Our target was a predicted pPIWI-associating nuclease group 2 domain-containing protein from Alphaproteobacteria, possibly just one domain of it.

Target sequence: MATENQSRQRQIAEAVQAQEVTDTEAWSALDALSGNTVVDTVETFLEEIRIDGDAFSGPLTWYVLLRYGQGNVDQLNTSESFPGGFEGHFEDGRPVIDRMSVDVSSFYE

Starting minibinder: NREEELFKLVSIKDAVELYIELRSQGMSADEAQEIAEEVIEETLDNSPFDIPPKQRRKVAKRLRKLIELLQ

Every structure and every verdict on binding here is a prediction from modelling, not a measurement.

## Trial 1: K13W, E17G, I20H, L70D

After these four edits, the binder was predicted to hold on far more loosely than the incumbent, our starting design. On the binder's first helix, Lys13 had formed a salt bridge with target Asp31, Glu17 had hydrogen-bonded to the backbone of target Gly69, and Ile20 had rested on target Tyr68. On its third helix, Leu70 had touched target Leu76. With all that chemistry changed, no reliable pose emerged, and we could blame no single edit.

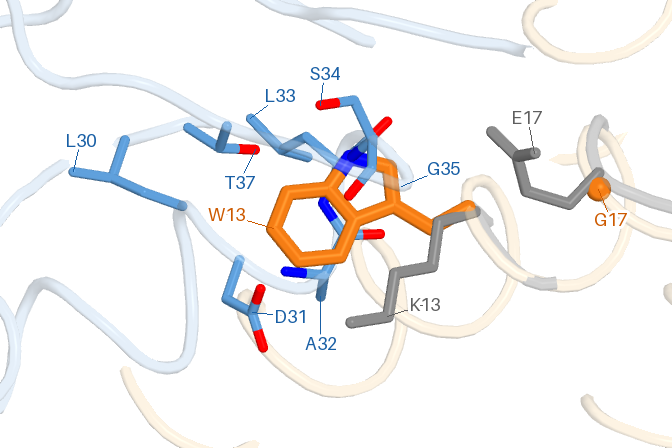
K13W and E17G near target Asp31 to Gly35, overlaid on the earlier pose, with old side chains gray, new ones orange and target residues blue. Here and below, any dashes link polar atoms that lie close in one sampled model; the description keeps to bonds found in a majority of the models.

## Trial 2: K13L

K13L alone likely made a far looser binder than the incumbent. The binder's lysine had lain along target Ala32, Ser34 and Gly35 and engaged both the side chain and backbone of Asp31. Leucine could offer neither charge nor a side-chain hydrogen bond, which may explain why its placement became uncertain.

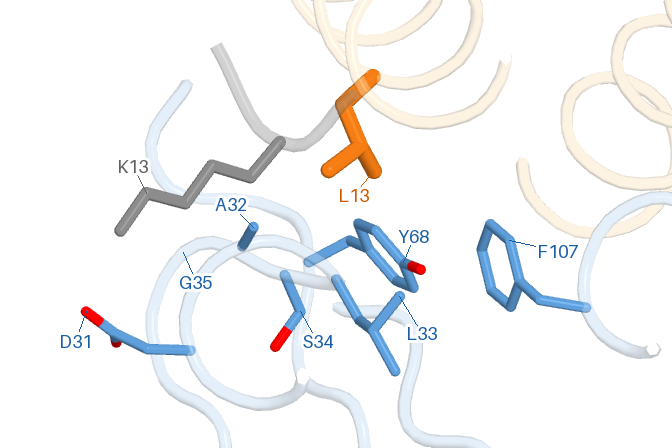
K13L beside target Asp31, Ala32, Ser34 and Gly35.

## Trial 3: E4K, F7L, E17I, R62W

Swapping in this set left a much weaker predicted binder, with no dependable pose. E4K removed a like-charge pairing with target Asp103, ordinarily a benefit. But binder Phe7 had packed against target Tyr108, while binder Glu17 and Arg62 had hydrogen-bonded to the backbones of target Gly69 and Phe107. Losing those polar groups may have outweighed any gain.

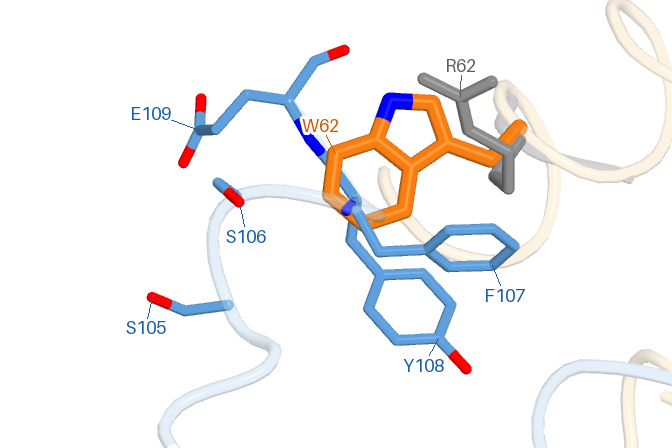
R62W overlaid on the earlier pose, near target Phe107 and Tyr108.

## Trial 4: F7Y, I12M, R62V, L70F

Assessed together, these edits fell far short of the incumbent in predicted binding. On the binder, Tyr7 kept its predecessor's contacts, and Phe70 added target Tyr68 and Asp74. However, Met12 traded target Leu33 and Phe107 for Tyr108, Val62 could not hydrogen-bond to the target's Phe107 backbone, and Lys13 lost its bond to the target's Asp31 backbone. Extra packing at one end apparently could not pay for losses elsewhere.

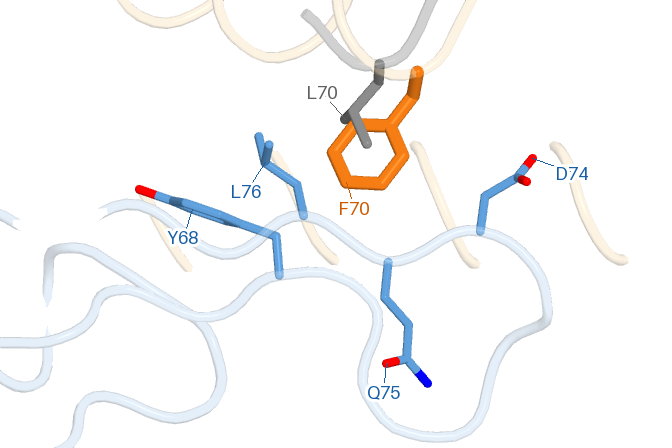
L70F among target Tyr68, Asp74, Gln75 and Leu76.

## Trial 5: F7N, I12F, K58W, R62I

With these changes, the modelled grip was far looser than the incumbent's, and the pose was unreliable. Binder Lys58 had paired with target Glu109, while Phe7, Ile12 and Arg62 had gathered around the target's Phe107 and Tyr108. Removing the positive charges while reshaping that packing probably asked too much of one patch.

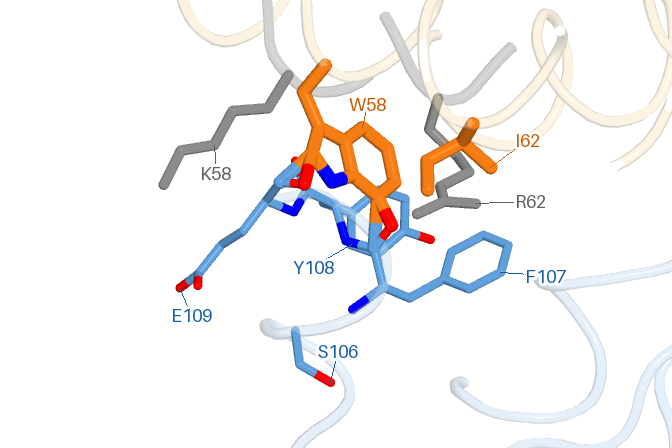
R62I and K58W near target Phe107, Tyr108 and Glu109.

## Trial 6: E4Q, R62A, L66W, L70I

This combination likely loosened binding greatly relative to the incumbent. Alanine could not supply binder Arg62's hydrogen bond to target Phe107, and tryptophan added bulk where binder Leu66 had met target Tyr68. Either might have mattered, but without a trustworthy pose we could not separate them from the milder edits.

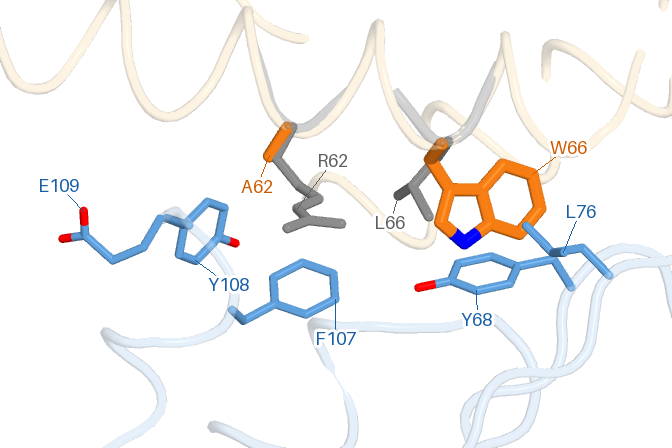
L66W and R62A overlaid on the earlier pose, with target Tyr68, Leu76, Phe107 and Tyr108.

## Trial 7: K8R, I12M, K13R, E17R

Bringing in these four gave a far weaker predicted binder and no settled pose. The arginines at binder positions 8 and 13 preserved the charges that had paired with target Glu25 and Asp31. E17R, though, reversed a charge beside target Gly69, and I12M reshaped a side chain that had nestled against target Leu33 and Phe107. The cause remained unresolved.

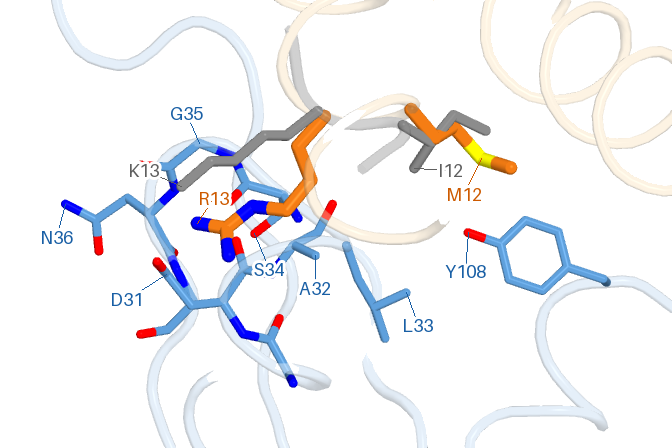
K13R and I12M overlaid on the earlier pose, near target Asp31 to Gly35 and Tyr108.

## Trial 8: K13E

Tested alone, K13E badly underperformed the incumbent in the predictions. It put a negative charge where binder Lys13 had paired with target Asp31, and no convincing pose remained. Together with K13L, this suggested that the position preferred a positive side chain.

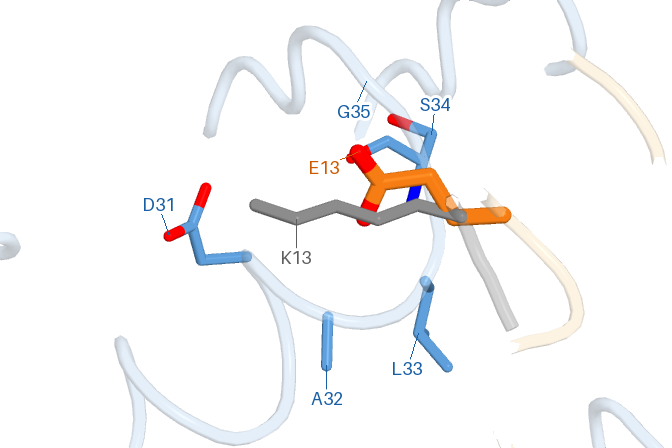
K13E beside target Asp31 to Gly35.

## Trial 9: L66V

After L66V, the binder was expected to hold on more loosely than the incumbent. Both residues, on the third helix, touched target Tyr68. Valine is shorter and less comfortable in a helix, so it may have made the same contact less well.

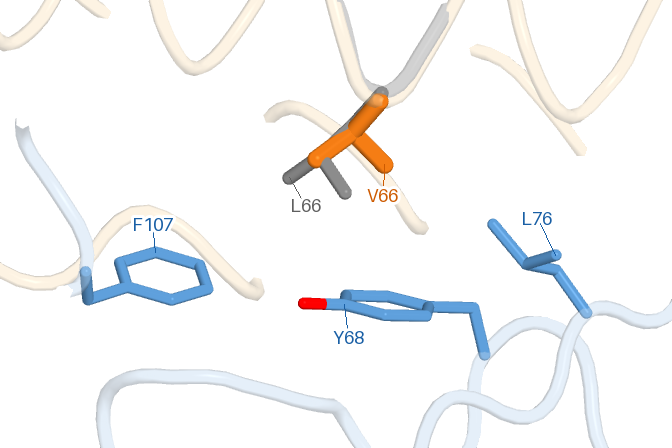
L66V with target Tyr68, Leu76 and Phe107.

## Trial 10: Q55M

Q55M likely made the binder tighter than the incumbent, and we carried it forward. Neither glutamine nor methionine at this third-helix position touched the target consistently, so the contacts did not explain the gain.

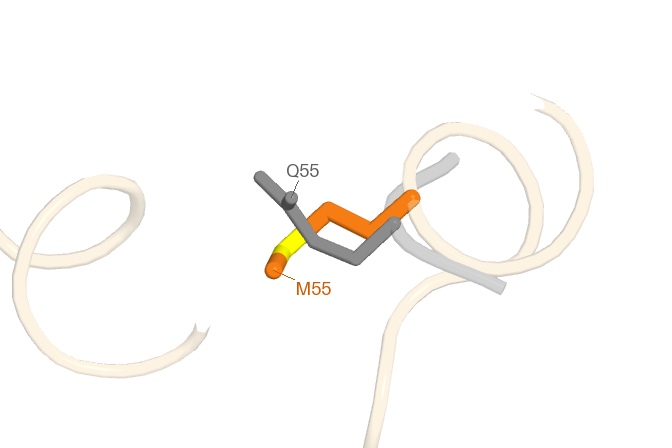
Q55M, with no target residue near enough to be drawn.

## Trial 11: E4S, I12K, E17Y, L69V

Swapping these in produced a far weaker predicted binder than the new incumbent, without a credible pose. I12K placed a charge where the binder had met hydrophobic target Leu33 and Phe107, a plausible penalty. Yet E17Y also replaced the partner of target Gly69, and L69V shortened a side chain touching target Leu76, so the blame could have been shared.

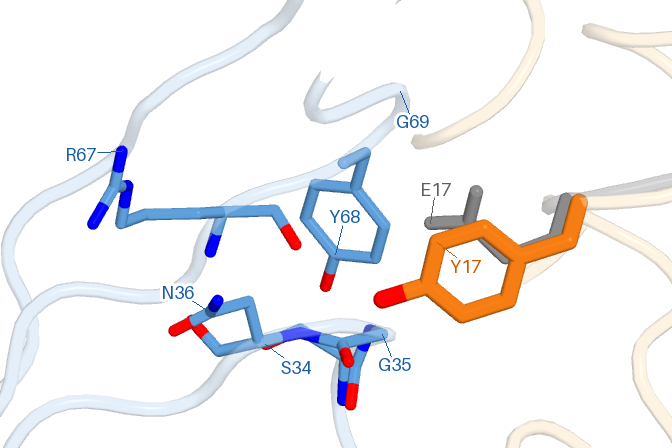
E17Y overlaid on the earlier pose, near target Gly35, Tyr68 and Gly69.

## Trial 12: R2M, L6V, V10S, R62K

Assessed as a group, these edits outperformed the incumbent in predicted binding, and all four joined Q55M. On the binder, Val6 gained contact with target Ser28, while Met2 and Ser10 only grazed the target. Lys62 gave up target Tyr108 and a salt bridge to Glu80 that arginine had made in the incumbent, but kept the hydrogen bond to the Phe107 backbone.

The first helix also seemed to resettle. Binder Glu5 now touched target Val104 and hydrogen-bonded to Tyr108, binder Leu9 reached target Ala29, and binder Glu4 left the like-charged target Asp103. That rearrangement may have driven the gain, though no edit could claim it alone.

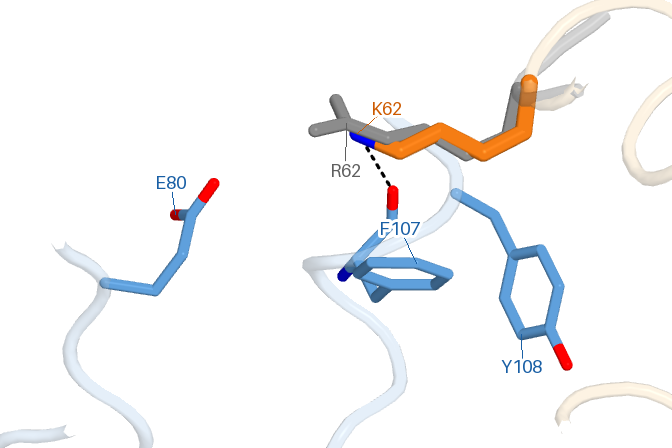
R62K with target Glu80, Phe107 and Tyr108.

## Trial 13: V6I, K13E, I20L, L70I

After these edits, the predicted hold was far looser than the incumbent's. Binder Glu13 did hydrogen-bond to the backbone of target Gly35, and Ile6 moved from target Ser28 to Ala32. But binder Leu20 lost target Gly69 and Asn72, Ile70 lost target Gln75, and Glu5 and Leu9 both left target Val104. The charge reversal and the thinner packing were both plausible causes.

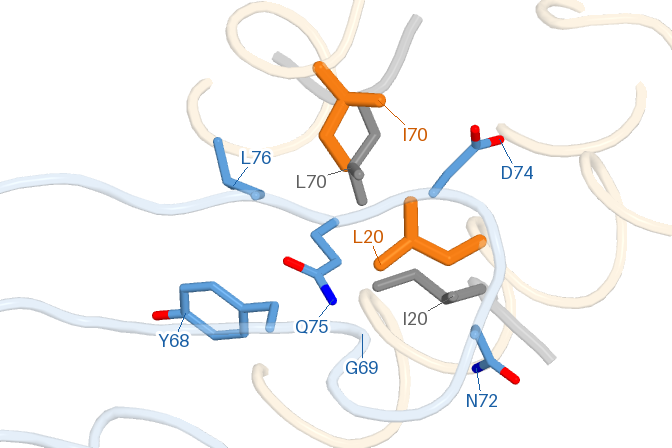
I20L and L70I near target Tyr68, Gly69, Asn72, Gln75 and Leu76.

## Trial 14: K13R

K13R likely made the binder neither tighter nor looser, so the incumbent stayed. By now, binder Lys13 touched only target Ser34 and Gly35. Arginine added Ala32 and a hydrogen bond to the Asp31 backbone, without evident benefit. A long, positive side chain seemed to suffice, which also suggested that K13R alone had not caused the drop in trial 7.

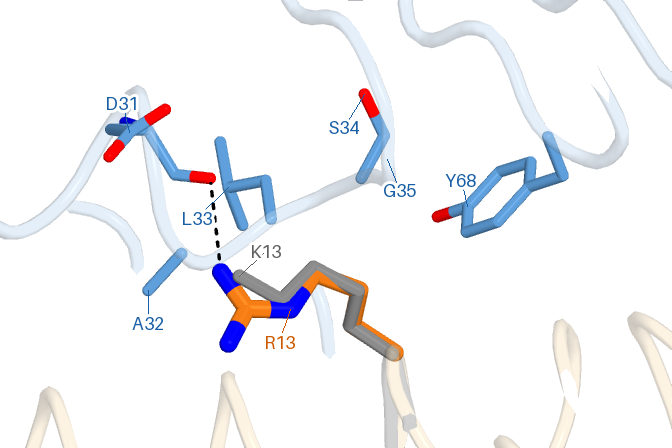
K13R beside target Asp31, Ala32, Ser34 and Gly35.

## Trial 15: L9V

Swapping in L9V left a much weaker predicted binder than the incumbent. Binder Leu9 had sat in a hydrophobic patch formed by target Ala29, Ala32, Leu33, Val104, Phe107 and Tyr108. Valine made no lasting contact at all, and binder Glu5 lost its hydrogen bond to target Tyr108. Leucine's reach probably anchored this part of the helix.

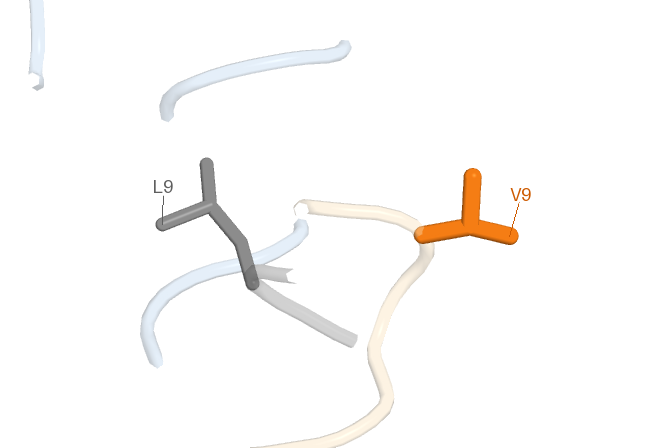
L9V, with the old binder laid onto the new pose and no target residue near enough to be drawn.

## Trial 16: S10E

On assessment, S10E was predicted to perform like the incumbent, and it was not kept. The binder's serine had only brushed target Ala32. Glutamate packed against it but found no polar partner, consistent with a tolerant position at the rim.

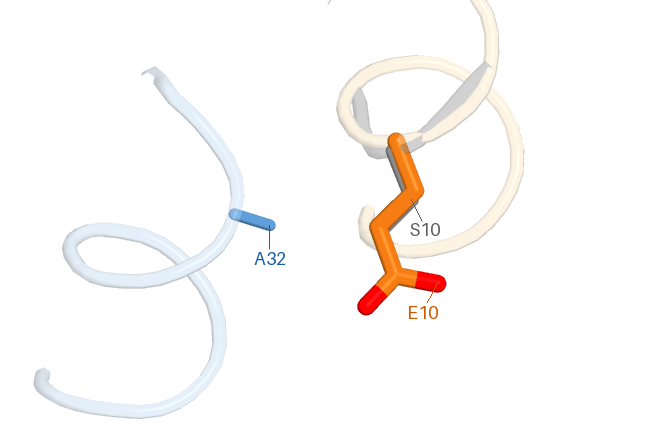
S10E beside target Ala32.

## What the target wanted

The best design came from trial 12 and carried R2M, L6V, V10S, Q55M and R62K. Its modelled interface was confident, and its predicted binding was far better than at the start.

Final sequence: NMEEEVFKLSSIKDAVELYIELRSQGMSADEAQEIAEEVIEETLDNSPFDIPPKMRRKVAKKLRKLIELLQ

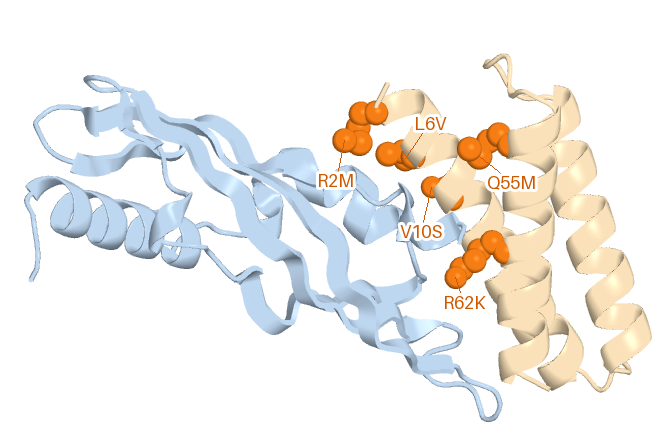
The final complex, with the target pale blue, the binder pale orange and side chains that differ from the start as orange spheres.

Single edits gave the clearest lessons. The predictions favored leucine at binder position 9, reaching the target's patch around Leu33, Phe107 and Tyr108, and leucine at 66, against target Tyr68. At binder position 13 they favored lysine or arginine, near target Asp31 to Gly35.

Other preferences were less certain, because they rested on grouped edits or on contacts alone. The favored binder packed Ile12 on target Tyr108, Val16 and Ile20 on Tyr68, and Leu69 and Leu70 on Leu76. Its Glu5 and Glu17 hydrogen-bonded to target Tyr108 and Gly69, while its Lys58, Lys62 and Lys65 engaged target Glu109 and the backbone at that end of the chain.

The predictions argued against shortening binder Leu9 or Leu66 to valine and against removing the positive charge at 13. More tentatively, they disfavored hydrophobic replacements at 62 and changes to Ile12 or Glu17.